The target is a DUF4411 family protein from Enterococcus, possibly a single domain of it.

Target sequence: MNNDVEKFLIDSNAFITPHRNYYQFSFAPTFWELLNQYCSSGKIMTLDMVMGELCREKEDEKKDDMQIWLESSFTGIPVSSKTQDVLTNYAIVMNHLQIDDKYLEDAAREWSDVKVADPWLIAVAKTYGYTIVSFEKRMSISSRNPTKRAKIPNICDDFGIKYCNLFDMMKVLKFRM

Starting binder sequence: MKREKKEKRIKRIEKNGKRIKEIFKKLIEEMELTGEERDKVKKVLEELKKQMKRQMRELIEEMR

A model of the two together, with the target as the first chain:
Amino acid sequence: MNNDVEKFLIDSNAFITPHRNYYQFSFAPTFWELLNQYCSSGKIMTLDMVMGELCREKEDEKKDDMQIWLESSFTGIPVSSKTQDVLTNYAIVMNHLQIDDKYLEDAAREWSDVKVADPWLIAVAKTYGYTIVSFEKRMSISSRNPTKRAKIPNICDDFGIKYCNLFDMMKVLKFRM
Amino acid sequence: MKREKKEKRIKRIEKNGKRIKEIFKKLIEEMELTGEERDKVKKVLEELKKQMKRQMRELIEEMR
Repeated sequence: MNNDVEKFLIDSNAFITPHRNYYQFSFAPTFWELLNQYCSSGKIMTLDMVMGELCREKEDEKKDDMQIWLESSFTGIPVSSKTQDVLTNYAIVMNHLQIDDKYLEDAAREWSDVKVADPWLIAVAKTYGYTIVSFEKRMSISSRNPTKRAKIPNICDDFGIKYCNLFDMMKVLKFRM
Repeated sequence: MKREKKEKRIKRIEKNGKRIKEIFKKLIEEMELTGEERDKVKKVLEELKKQMKRQMRELIEEMR
């Protein structure tokens, strides 16, 4: 019997897109308070590589209010990308891209940069059963119509990994602002 | 499976194996890993090498 509660794995765009387009701190602080609560309680998972990217060292006057908030107020503990099971699944994802005829060499090359987070997000979600949060759109691809670019939804479909967008996650978790 | 098709598969497995080994070497070289993380990367790399050797051996035996 499987009693697992659905957990969501977010990338950098789950911070950047709402900050830029929807929920500025000056008028929508509740979004950020709820995001912090859910990340701290383990309902929304973050990846160490993503948090490192968002908190990249900058001069203080160049940090925006989101980076300041991440460094001063955010209490989520990121998932490690470098556990043995995650590393094994990362190798599986990368091998899949190289041998599956829906993906051209360009797609495998793009994701083979070790600092690109996308294959790590897939590997972590595959390892722990997380739902990936992404605004990316699935492409209509096949062996007869292959792609030069891997998209998270297409790879998720290949591995049976669930995905949704940010607003779907907020609905499931009942964000009340 | 035809011999030509099996030979193409062996070459593809060799190419894929080289690419994955290079990726894992880059993990060791380019990322700031703790000693524990570095050990895990090395362990997974060795397991991958063993799996690829077994796959290759099995395919070569099938070519007889």

All structures and effects on binding described here come from computation, not experiment.

The first round makes E4A+K26A in the binder's first helix, where E4 has no steady partner and K26 grazes target V114. The consequence for complex formation is a predicted loss. A26 rests against V114 and A4 makes no lasting contact, while binder I20 leaves target N95 and binder M31 leaves target K82. Those losses may outweigh the contacts gained elsewhere, including a salt bridge from binder R12 to target D101. Both changes are dropped.

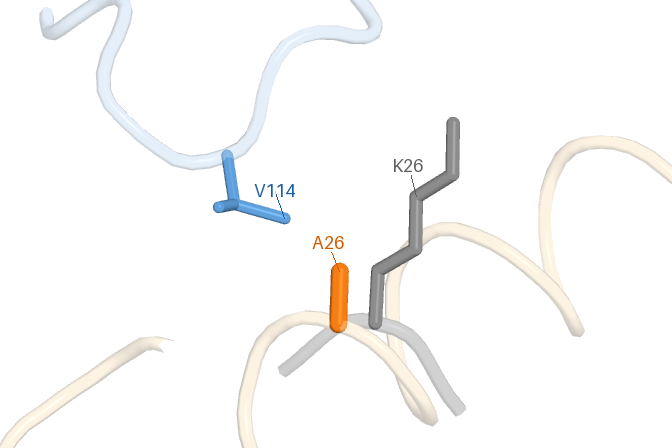
K26A beside target V114, with the old side chain in gray, the new one in orange and target residues in blue. Here and below, any dashes link polar atoms that lie close in one sampled model; the description keeps to bonds found in a majority of the models.

Next comes N16F+L27I, in the same helix. N16 lies against target Q98, and L27 against target V114 and W120. The pair is predicted to help binding and is carried forward. F16 covers target A91 and N95, I27 keeps the leucine's partners, and binder K15 now meets target Q98. An aromatic ring plausibly buries more of the target helix around the small A91 than asparagine can, although neither change is tested alone.

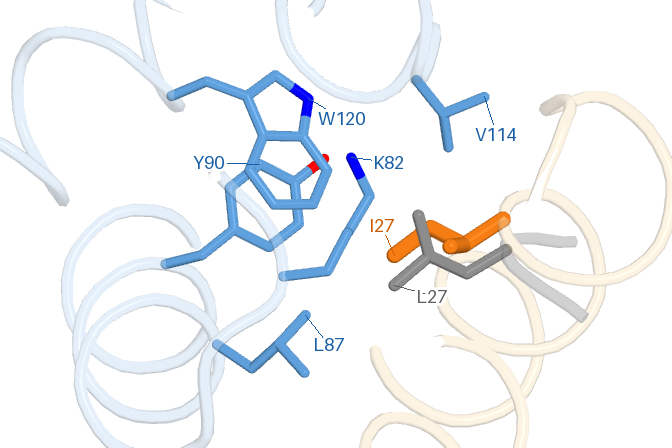
L27I among target K82, L87, Y90, V114 and W120.

K15L replaces that first-helix lysine beside target Q98. In the model, the complex is strongly destabilized. L15 finds no steady partner, and neighboring F16 loses target A91. Leucine probably lacks the reach and polar tip that suit this part of the target, so K15 stays.

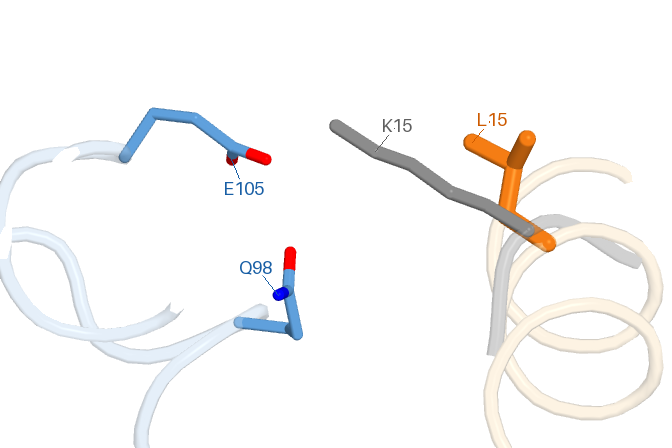
K15L with target Q98 and E105.

F16I+I23W alters the binder's contacts with target A91 and N95, made by F16, and with target Y90, M94 and S112, made by I23. The result is a large predicted loss. I16 retains only N95, while W23 lies against M94, N95 and Q98, away from Y90 and S112. The indole may be too bulky for the isoleucine's place, and the smaller residue at 16 may add to the cost. Neither is kept.

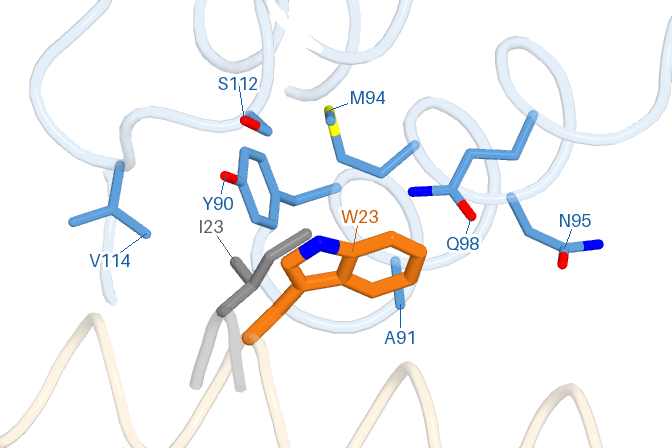
I23W amid target Y90, A91, M94, N95, Q98, S112 and V114.

E30D+E37D shortens two acidic side chains. E30, in the first helix, brushes target V114 and K115; E37, in the second, lies along target K82 near the like charge of target D48. Predicted binding suffers badly, and the pair is discarded. The binder shifts, D30 only skims V114, D37 has no steady partner, and binder F16 and I20 both leave target A91. Aspartate may be too short to preserve the contact with K82.

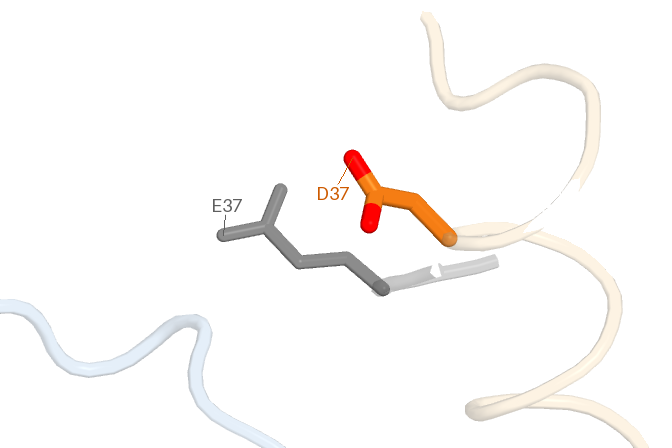
E37D, with the old binder laid onto the new pose and no target residue near enough to draw.

E47Q removes the charge from a second-helix residue that hydrogen bonds to target Q84. When it is modeled, the complex is essentially unaffected. Q47 makes the same bond, which suggests that a polar group matters here more than a charge. The best design so far keeps E47.

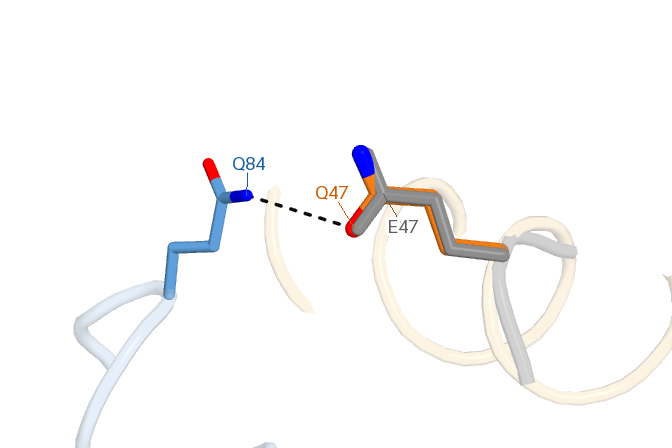
E47Q beside target Q84.

F16M+E37K exchanges the ring over target A91 and N95 for a flexible chain and reverses the charge near target K82 and D48. This brings a large predicted loss and is set aside. The model cannot place the binder reliably, so there are no new contacts to interpret. A lysine might relieve repulsion from D48 only to meet it from K82, but the missing ring could equally be responsible.

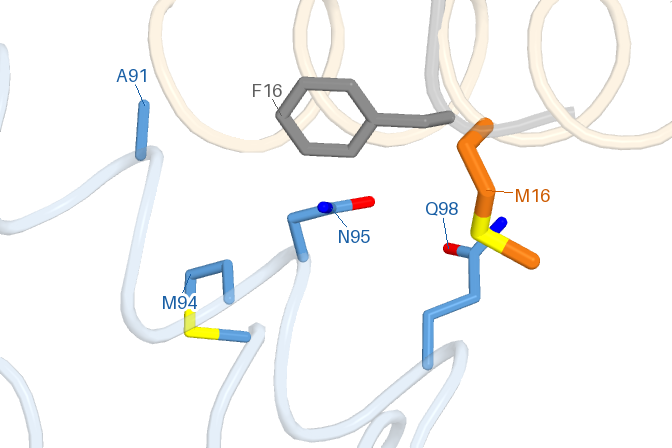
F16M near target A91, M94, N95 and Q98, with the variant laid onto the earlier design's pose.

F16I+E37A revisits the same positions, replacing the ring at target A91 and N95 and trimming the glutamate along target K82. Binding is predicted to be much weaker, again with no dependable placement of the binder. Removing the charge near target D48 does not rescue a design lacking F16, though the two effects cannot be separated. Both residues stay as they were.

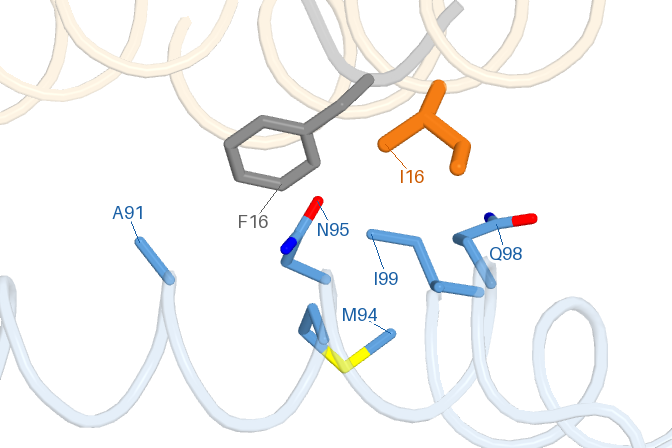
F16I with target A91, M94, N95, Q98 and I99.

K15N puts a short polar residue in place of the lysine touching target Q98. The modeled complex is greatly destabilized, and the change is rejected. Like leucine, asparagine makes no steady contact, and binder F16 again loses target A91. Polarity alone thus appears insufficient; length, positive charge or both seem to matter.

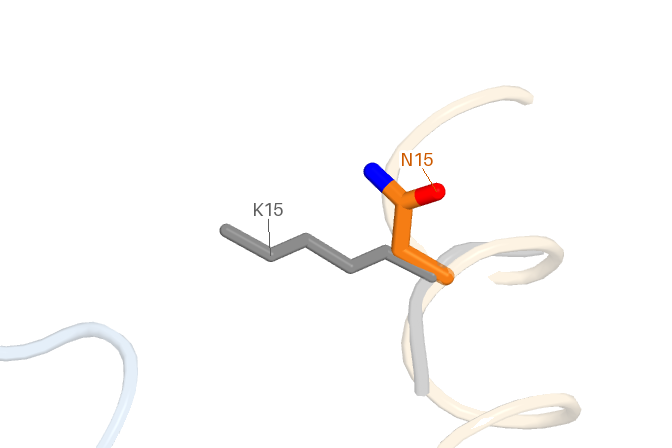
K15N, with the old binder laid onto the new pose and no target residue within drawing range.

In R12L+E47W, the first-helix arginine lightly touches target Q98 and I99, and the glutamate is the one bonded to target Q84. The effect on complex formation is a predicted loss. L12 has no lasting partner, W47 merely brushes target Q84 and T88, and binder R19 loses its salt bridge to target E105. The hydrophobic side chains seem to give up polar interactions while burying little, and neither is retained.

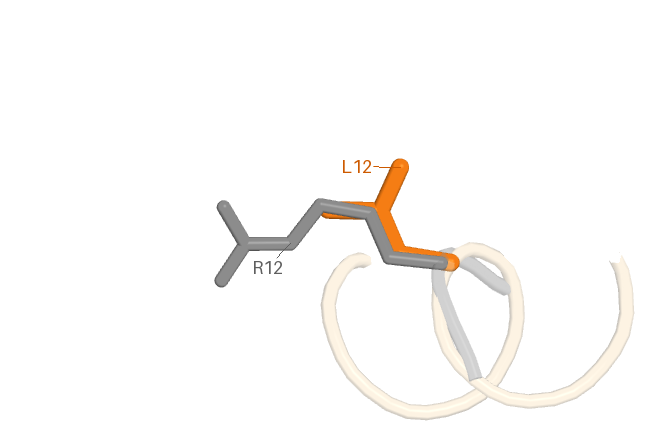
R12L, with the old binder laid onto the new pose and no target residue close enough to show.

M31L+E47K changes the loop methionine, which touches target M49, K82 and V114, along with the hydrogen-bonding partner of target Q84. The pair is predicted to hurt binding and is dropped. L31 contacts target V114 and K115 but leaves M49 and K82, while K47 rests on Q84 without the hydrogen bond. Either the altered loop contacts or the missing bond could account for this.

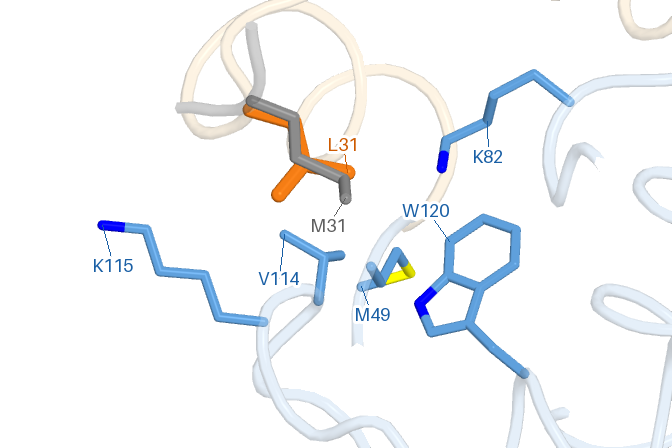
M31L among target M49, K82, V114, K115 and W120.

K2S+E62M alters residues near the binder's two ends, neither in steady contact with the target. In the model, stability is about the same. The replacements make no lasting contact either, as fits positions outside the interface, and they are not adopted.

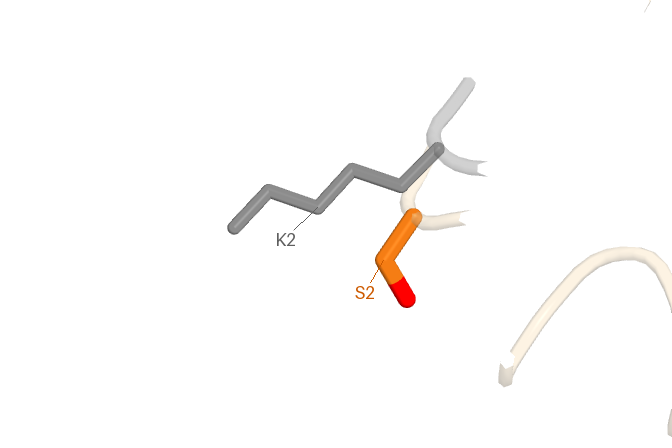
K2S, with no target residue near enough to draw.

K15R+M31K replaces the lysine at target Q98 and the methionine at target M49, K82 and V114. It makes little predicted difference, and the best design so far stands. The binder shifts: R15 forms a salt bridge with target E105, K31 has no steady partner, and binder R9 pairs with target D101. New polar interactions may offset lost nonpolar ones, including those at target A91 and M94. Arginine's apparent tolerance fits a preference for a long, basic residue at 15.

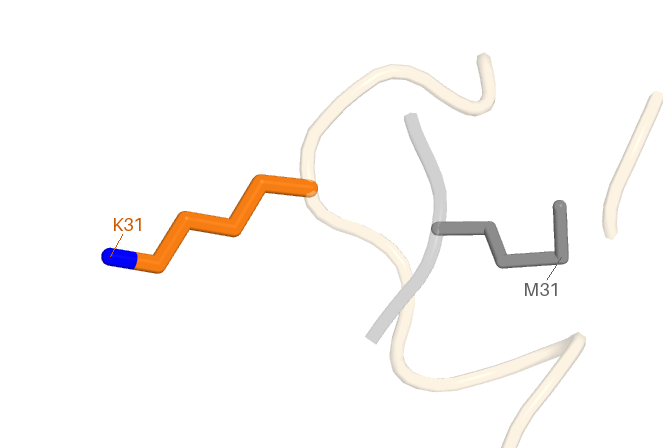
M31K, with the old binder laid onto the new pose and no target residue close enough to appear.

E30R+E37Q removes the acids that skim target V114 and K115 and lie along target K82. Predicted binding falls sharply, so both glutamates stay. The new residues keep much the same neighbors, but farther along the binder K15 loses target Q98 and R19 loses its salt bridge to target E105. Local contacts explain little here. Added positive charge near the target's lysines may be unfavorable.

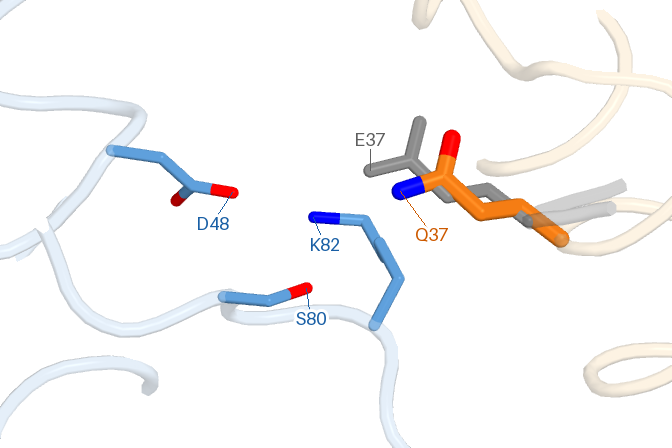
E37Q with target D48, S80 and K82.

K40I replaces a second-helix lysine in only glancing contact with target K82, T83, Q84 and L87. The modeled complex is stabilized, and the change is carried forward. I40 settles against T83 and Q84, and binder F16 gains contact with target Q98. A compact, branched side chain probably fits this surface more closely, while also removing a positive charge near K82.

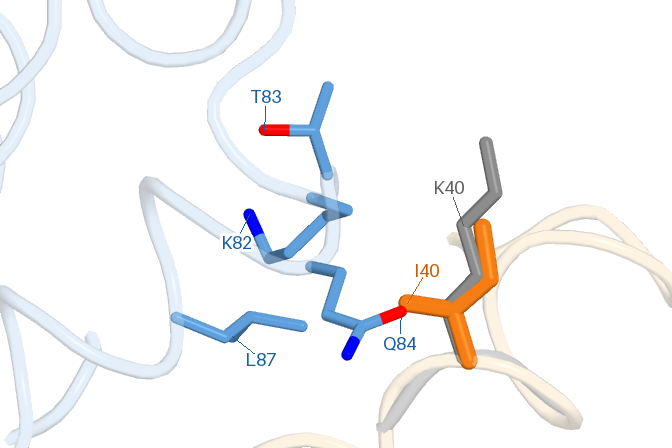
K40I beside target K82, T83, Q84 and L87.

L48F enlarges the second-helix leucine resting on target A91. The consequence is a predicted loss, and leucine is retained. F48 reaches target I92 as well as A91, but binder F16 loses A91 and binder I40 loses target T83. The extra bulk appears to gain a local contact at the expense of the fit elsewhere.

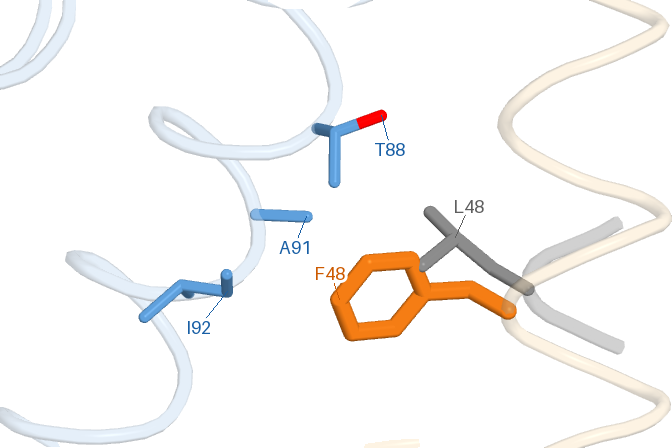
L48F with target T88, A91 and I92.

I23F introduces a ring where the first-helix isoleucine meets target Y90, M94 and S112. This is predicted to hurt binding severely and is not kept. F23 holds M94 and S112 but loses Y90, and binder K15 leaves target Q98. Tryptophan also lost Y90, which suggests that this site fits a branched aliphatic residue better than an aromatic one.

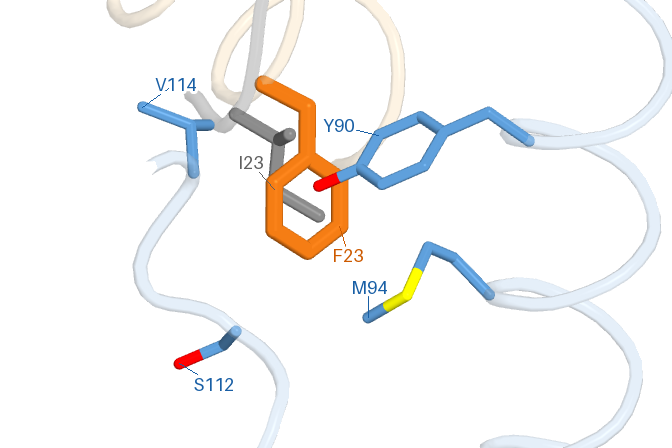
I23F among target Y90, M94, S112 and V114.

The best design overall carries N16F+L27I+K40I and is predicted to bind far better than the starting design.

Final binder sequence: MKREKKEKRIKRIEKFGKRIKEIFKKIIEEMELTGEERDIVKKVLEELKKQMKRQMRELIEEMR

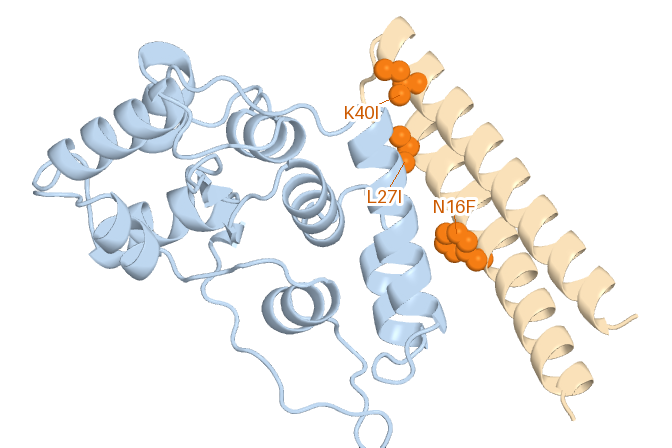
The whole final complex, with the target in pale blue, the binder in pale orange and side chains that differ from the start as orange spheres.

For this target, the predictions favor a largely nonpolar binding face with polar edges. In the binder's first helix, F16 covers target A91, M94, N95 and Q98, I23 fits against Y90, M94 and S112, and I27 meets K82, V114 and W120. In the second, I40, V41, V44 and L48 line the target from T83 to A91. The clearest single-change evidence supports isoleucine at 23 and 40, leucine at 48 and a long, basic residue at 15, which joins binder R19 in pairing with target E105.

Paired changes lend more tentative support to F16, I27, the loop's M31, E30 and E37, despite the like charges near both glutamates, and either glutamate or glutamine serves at 47 to hydrogen bond with target Q84. The predictions disfavor aromatic bulk at 23 or 48, shorter uncharged residues at 15, and replacing E37 merely because target D48 is close.